The target was the pyridoxamine 5'-phosphate oxidase N-terminal domain-containing protein from Streptomyces.

Target sequence: MNEPGPAVLLRLAEEKNVWLCTVRPDGSAHVTPVWFVYQSSRWWIGSDHSSVKVRNIGKEPRVSLALEDGRFPVVAEGDALLVRDGFPHGVVTAFEQKYGWDVSAPTGPGSKRVLLEVHVRRWLLAGTAQ

Starting nanobody, numbered sequentially along the chain: EVQLVESGGGLVQPGGSLRLSCAASGYNFSDLIMGWYRQAPGKGREFVAAISYSGITLYADSVKGRFTISRDNSKNTVYLQMNSLRAEDTAVYYCAAARLATVTFQYWGQGTQVTVSS

Predicted starting complex, target first:
Amino acid sequence: MNEPGPAVLLRLAEEKNVWLCTVRPDGSAHVTPVWFVYQSSRWWIGSDHSSVKVRNIGKEPRVSLALEDGRFPVVAEGDALLVRDGFPHGVVTAFEQKYGWDVSAPTGPGSKRVLLEVHVRRWLLAGTAQ
Amino acid sequence: EVQLVESGGGLVQPGGSLRLSCAASGYNFSDLIMGWYRQAPGKGREFVAAISYSGITLYADSVKGRFTISRDNSKNTVYLQMNSLRAEDTAVYYCAAARLATVTFQYWGQGTQVTVSS
């Protein structure tokens, strides 16, 4: 369970988007681009409580994350936990610093925010798109 | 083809300060992530600090609050300000560089000796 090296940590700090893969109830893959912060050895992702990815994670917590540049892949496999209240202050601050955006703020009437807390089981950093 | 030249090493007393410099050439400096590693006798090379092209910094726990990494893109130079030096900071310090879209540091200087001794 090694932390990725400094070059990868700086890429995680700089890069804006990650592709999140979740598993639907029928076993099919769902892939969507999301904003994220990597902090405290966790990926953190904000979402609306009713999104497809939140529904998927509620039934199957295993997820994969991939940064956009396949020439120098950064892929993480892990388990997502749903945080429905009590968002860590450091995470909210990190989203504000990275995106100028309050991850905890509802997007409209009836909206509820959820954080995905991803615990990395395995980093896939070798290999190059062929 | 990236070339890195360190300077600023030397002998210093505990509690003292040094500033290391590393001049980079042979690539567009604004596309480089820069870093400092160190190697004490009989030990492996260990991470000290890194700075992204946009100025985001990362520090090893052992140096947080004492060391500051910075960069001057107009001079193609990265700096390491080392304050409150301790005997355990004695090492050869290496400048390192990585291209923007990479997972490891690929380029290394020849190193500069820092010795902290009474």

All structures were computer models, and every effect on binding was predicted from them rather than measured.

## Trial 1: T102G/V103T

The T102G/V103T variant was built from the starting design, the first template, and was predicted to bind neither more strongly nor more weakly. Both positions lay in the binder's CDR3. Glycine at 102 grazed target A7, R11 and F72, just as threonine had. Threonine at 103, similar in shape to valine, still rested against target V8. The preserved contacts were consistent with the result, and neither swap was kept.

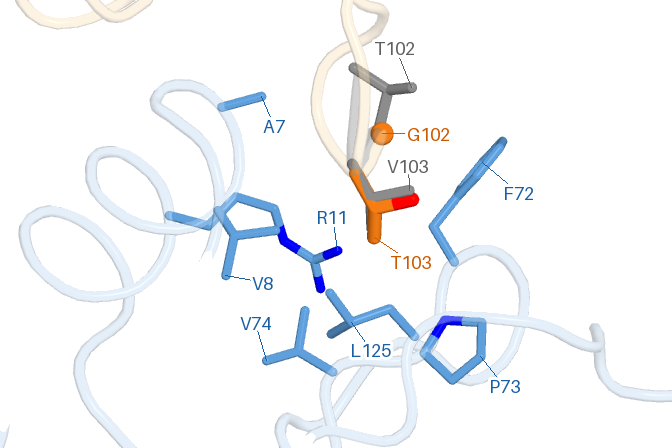
T102G/V103T near target A7, V8, R11 and F72, with old side chains in gray, new ones in orange and target residues in blue. The close-ups each come from a single predicted structure, whose polar contacts are dashed; the text counts only contacts that most of the models share.

## Trial 2: Y53H

Y53H, in the binder's CDR2, gave a likely better binder than the template. Tyrosine had lain against target E14 and formed a hydrogen bond with it, whereas the smaller histidine only brushed that glutamate. Binder I33 also loosened its contact with target L10. These losses did not explain the gain, but they showed that a modelled hydrogen bond could be dispensable. The variant became the template.

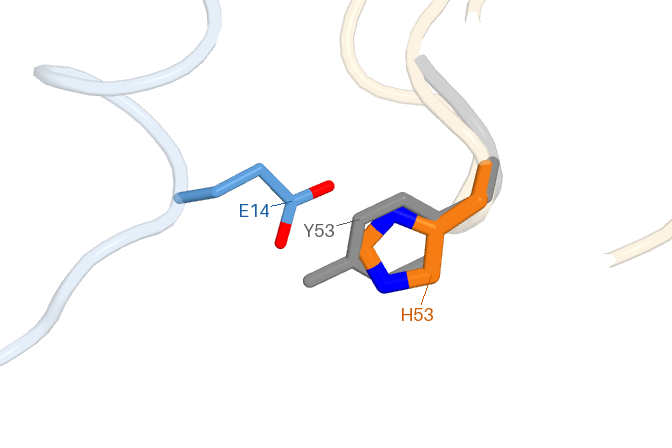
Y53H beside target E14.

## Trial 3: S54D

The CDR2 swap S54D fell far short of the template in predicted binding. The serine hydroxyl had made a hydrogen bond to target E14, and aspartate replaced that bond with a negative charge close to the negative glutamate. Repulsion, together with the lost bond, was the likely cause. Added contact between binder A101 and target F72 did not compensate, and S54 stayed.

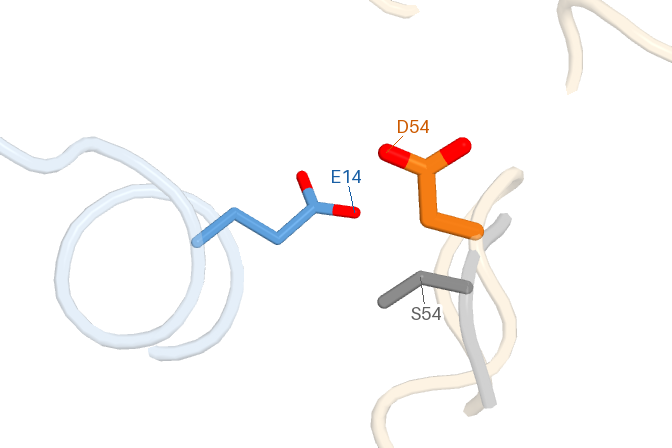
S54D beside target E14.

## Trial 4: A101Y/T102I/F105Y

Carrying A101Y/T102I/F105Y in CDR3, the binder was expected to attach much less firmly. Y101 leaned against target R11 and F72 but lacked the backbone hydrogen bond to R11 that A101 made in the template. I102 met F72, as threonine had. F105 had sat snugly against target A7, while Y105 only skimmed P6, A7 and L10.

The added hydroxyl may have suited this nonpolar patch poorly, or the bulkier loop may have shifted. No single swap could be blamed, and the set was dropped.

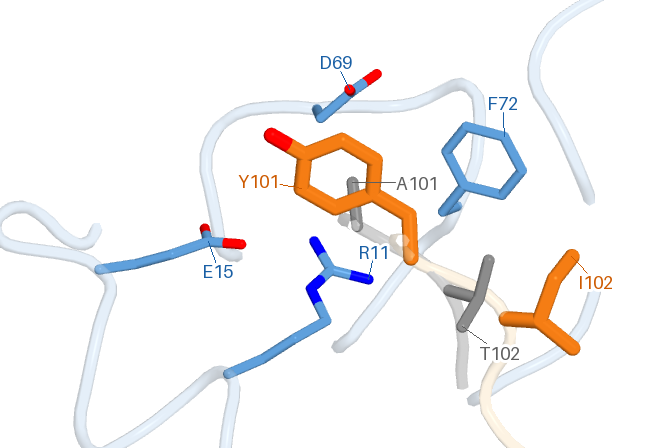
A101Y and T102I with target R11, E15, D69 and F72.

## Trial 5: A50V/S54K/A101D

With A50V/S54K/A101D, predicted affinity fell steeply. The variant could not be placed reliably on the target, so its contacts were unknown. In the template, binder A50 in CDR2 had grazed target L10, S54 had bonded to E14, and the A101 backbone had bonded to R11.

Lysine near E14 and aspartate near R11 might have looked complementary. However, lysine is much longer than serine, and target D69 also lay near position 101, so opposite charges were no guarantee of a fit. The template was retained.

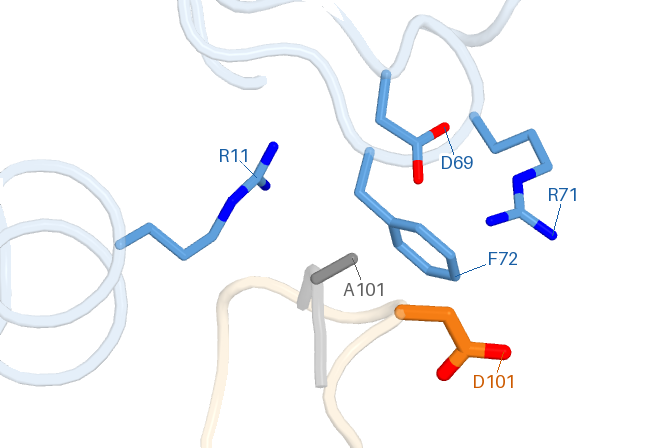
A101D, with the variant laid onto the earlier design's pose, near target R11, D69, R71 and F72.

## Trial 6: I51L/S54I/I56E

The CDR2 variant I51L/S54I/I56E was predicted to be a much weaker binder than the template. Its model gave no trustworthy binding arrangement. Binder I51 had made only slight contact with target L10, but S54 had bonded to E14, and I56 had rested against A13 and E14. Isoleucine at 54 could offer no side-chain hydrogen bond, and glutamate at 56 put an acid where a nonpolar group had met E14. Either could have contributed, and all three swaps were discarded.

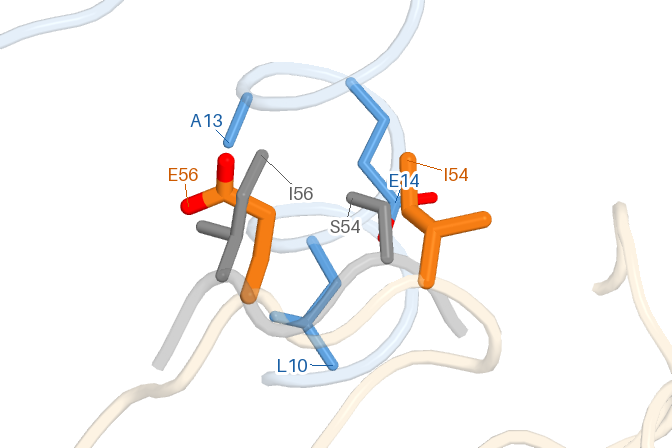
S54I and I56E with target L10, A13 and E14.

## Trial 7: I33L/S54Q

I33L/S54Q gave a likely poorer binder than the template. In CDR1, leucine at 33 lost the light touch that isoleucine had made with target L10. Glutamine at 54 only brushed target E14, without the serine's hydrogen bond. Although glutamine can donate such bonds, it may have been too long to do so here. The two effects were not separated, and neither swap was kept.

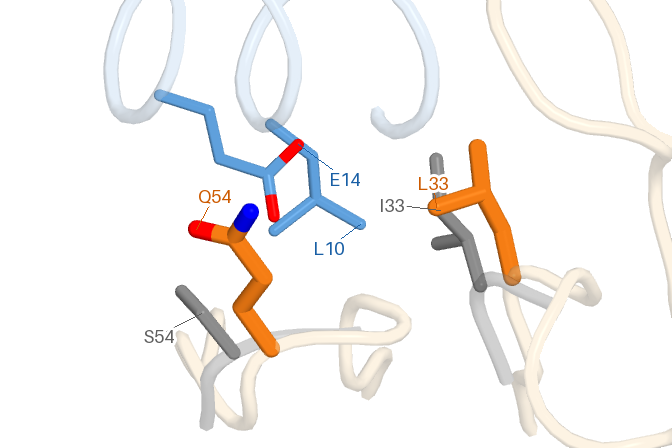
I33L and S54Q with target L10 and E14.

## Trial 8: I51P/S52G/T102V

The set I51P/S52G/T102V lagged far behind the template in predicted binding, and no dependable complex emerged. Binder S52 had lain against target L10 and formed a hydrogen bond with E14, while I51 had grazed L10 and T102 had met F72. Glycine removed the hydroxyl at 52, and a rigid proline beside a flexible glycine may have distorted CDR2. The part played by T102V was unknown. The template stood.

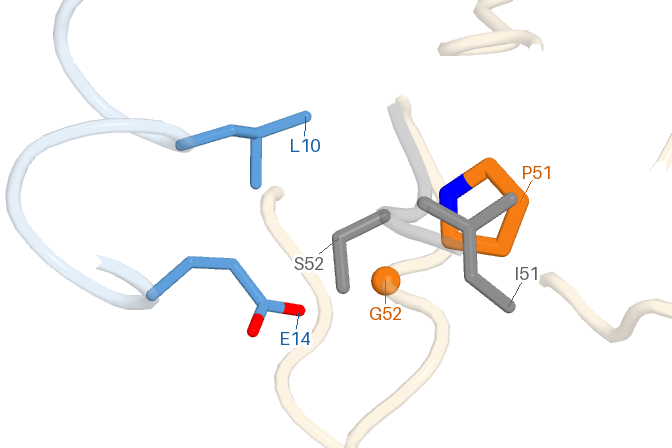
I51P and S52G, with the variant laid onto the earlier design's pose, near target L10 and E14.

## Trial 9: L58K/T102S/F105I

Carrying L58K/T102S/F105I, the binder was expected to hold the target far less firmly. Its position on the target was too uncertain to read new contacts. Previously, L58 in CDR2 had covered target P6 and L9, T102 had met F72, and F105 had met A7. Placing a charge against a nonpolar stretch of helix and removing an aromatic ring plausibly disrupted the fit, though neither was tested alone. These swaps were set aside.

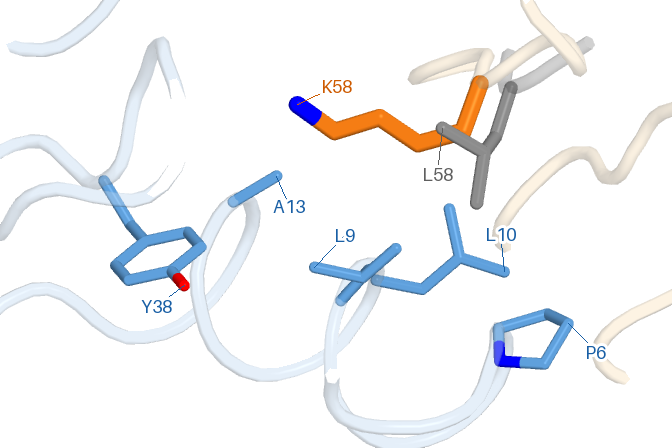
L58K with target P6, L9, L10, A13 and Y38.

## Trial 10: I33V/A101Y

When I33V/A101Y was made, predicted affinity climbed. Valine at 33 grazed target L10, much as isoleucine had. Tyrosine at 101 preserved the backbone hydrogen bond to target R11 and added close contact with F72, whose ring suited an aromatic partner.

That contact was a plausible source of the gain, although I33V could have contributed. A101Y had also appeared in trial 4, without the backbone bond, which suggested that its value depended on the accompanying swaps. This variant became the template.

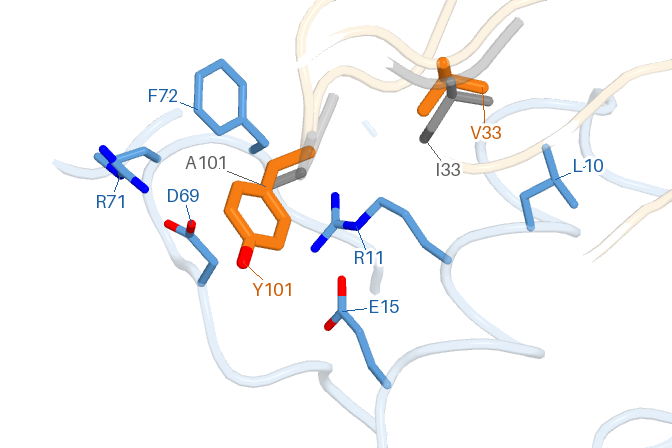
I33V and A101Y with target L10, R11, D69 and F72.

## Trial 11: S52N/L100R/V103I

The S52N/L100R/V103I variant was computed to bind about as strongly as the template. Asparagine at 52 kept the serine's contact with target L10 and its hydrogen bond to E14. Isoleucine at 103 still met target V8 and, being longer than valine, also reached L125. In CDR3, L100 had made no consistent contact, whereas R100 brushed target R11. Bringing positive charges together may have offset the added nonpolar contact. The template was unchanged.

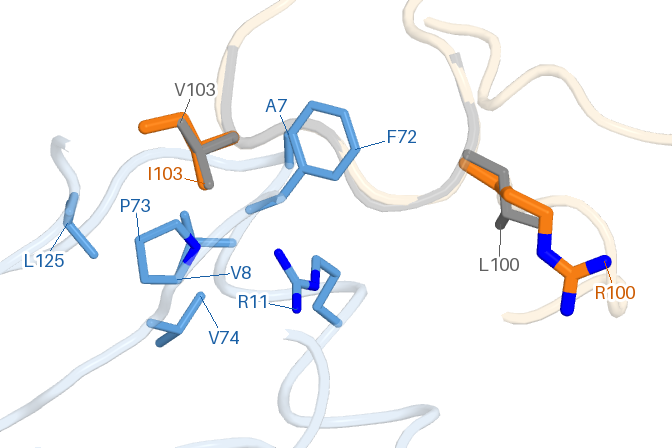
L100R and V103I with target V8, R11, F72 and L125.

## Trial 12: S52N/T102G/V103I

S52N/T102G/V103I gave a likely better binder than the template. N52 again met target L10 and bonded to E14, and I103 again spanned V8 and L125. Glycine at 102 gave up the threonine's contact with F72 and only skimmed A7 and R11, while binder F105 gained contact with target P6.

This variant differed from trial 11 only in retaining L100 and carrying G102, so one or both accounted for the difference. Glycine may have let CDR3 settle more closely, though it had brought no gain alongside V103T in trial 1. All three swaps entered the template.

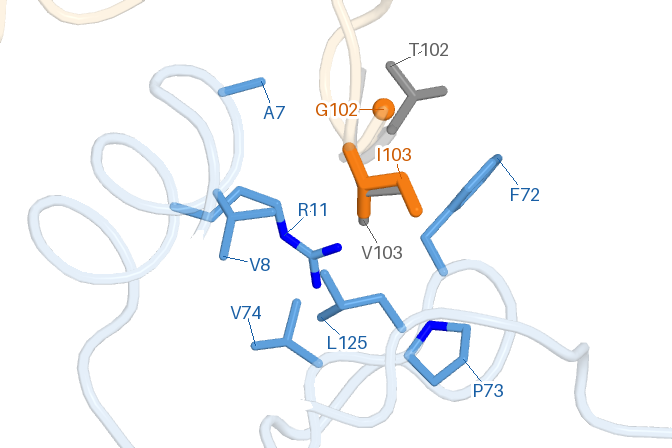
T102G and V103I with target A7, V8, R11 and L125.

## Trial 13: I56F

I56F left the binder far below the template in predicted binding. Isoleucine had fitted against target L10, A13 and E14, but phenylalanine kept only A13 and E14. Binder H53, which lay against E14 in this template, lost that contact, and F105 lost P6. The larger ring probably shifted the binder on the helix, so nonpolar character alone appeared insufficient here. I56 was retained.

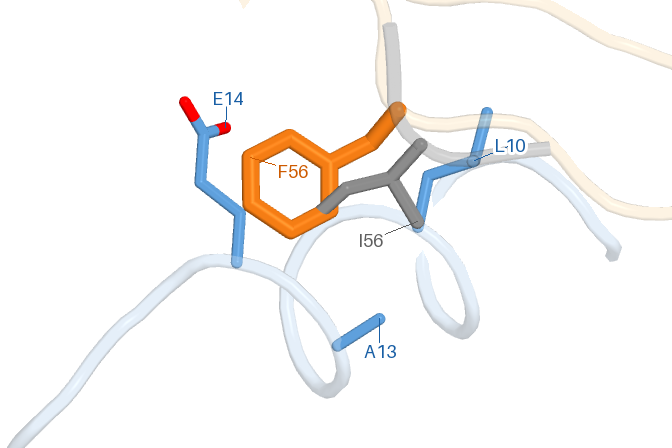
I56F with target L10, A13 and E14.

## Trial 14: S54G/I103V

Carrying S54G/I103V, the binder was predicted to attach less firmly. Glycine at 54 lost the hydrogen bond to target E14 and made no lasting contact. Valine at 103 kept target V8 but no longer reached L125. Each swap removed an interaction, so their shares of the decline were unclear. Neither was carried forward.

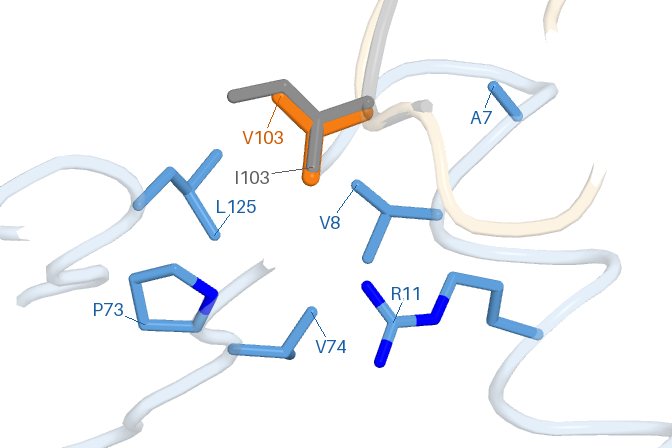
I103V with target V8, V74 and L125.

## Trial 15: N28T/H53Q

With N28T/H53Q, predicted affinity was essentially preserved. Position 28 in CDR1 made no stable target contact with either side chain. H53 had rested against target E14, while glutamine only grazed it, suggesting that close contact there was not essential. The template was retained.

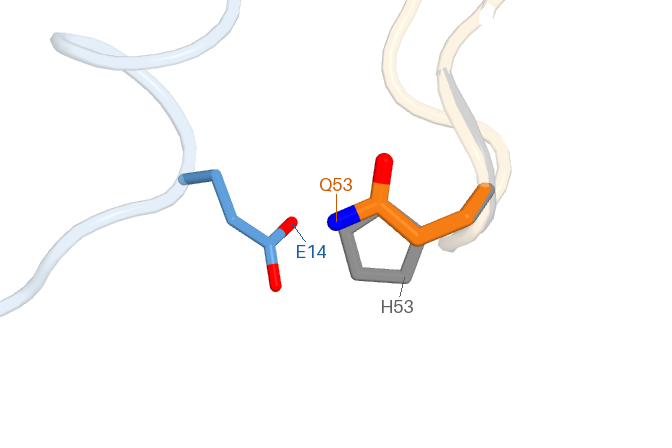
H53Q beside target E14.

## What the predictions favored

The best design came from trial 12 and carried I33V/S52N/Y53H/A101Y/T102G/V103I. It had a confidently modelled interface and was predicted to bind far better than the starting nanobody.

Final sequence: EVQLVESGGGLVQPGGSLRLSCAASGYNFSDLVMGWYRQAPGKGREFVAAINHSGITLYADSVKGRFTISRDNSKNTVYLQMNSLRAEDTAVYYCAAARLYGITFQYWGQGTQVTVSS

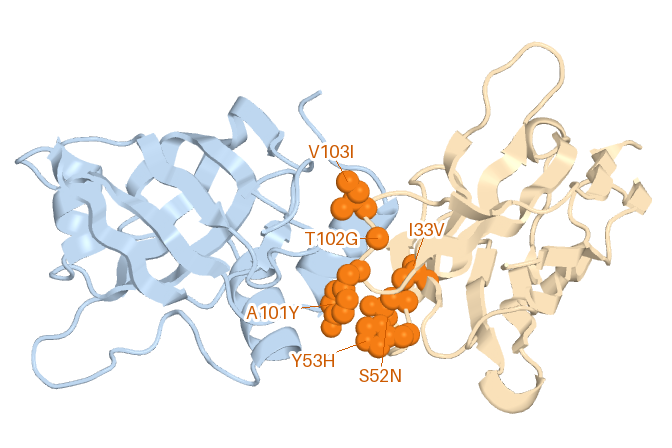
The whole final complex, with the target in pale blue, the binder in pale orange and side chains that differ from the start as orange spheres.

The predictions favored nonpolar cover for the target helix spanning P6 to E14. Binder framework residue F47 met P6, L58 met P6, L9 and L10, I56 met L10, A13 and E14, and F105 met P6 and A7. In CDR3, the favored combination placed tyrosine at 101 against target R11 and F72, with its backbone bond intact, glycine at 102, and isoleucine at 103 reaching V8 and L125.

Target E14 was best served by small, neutral hydrogen-bond donors: serine or asparagine at binder position 52 and serine at 54. Every variant that replaced S54 was predicted to bind worse. At 53, histidine was preferred to tyrosine, and glutamine appeared tolerable.

The clearest things to avoid were an acid at 54 and a bulky ring at 56, each tested alone. Combined swaps also cautioned, less conclusively, against charges at 56, 58 or 101, proline and glycine together at 51 and 52, and replacement of F105.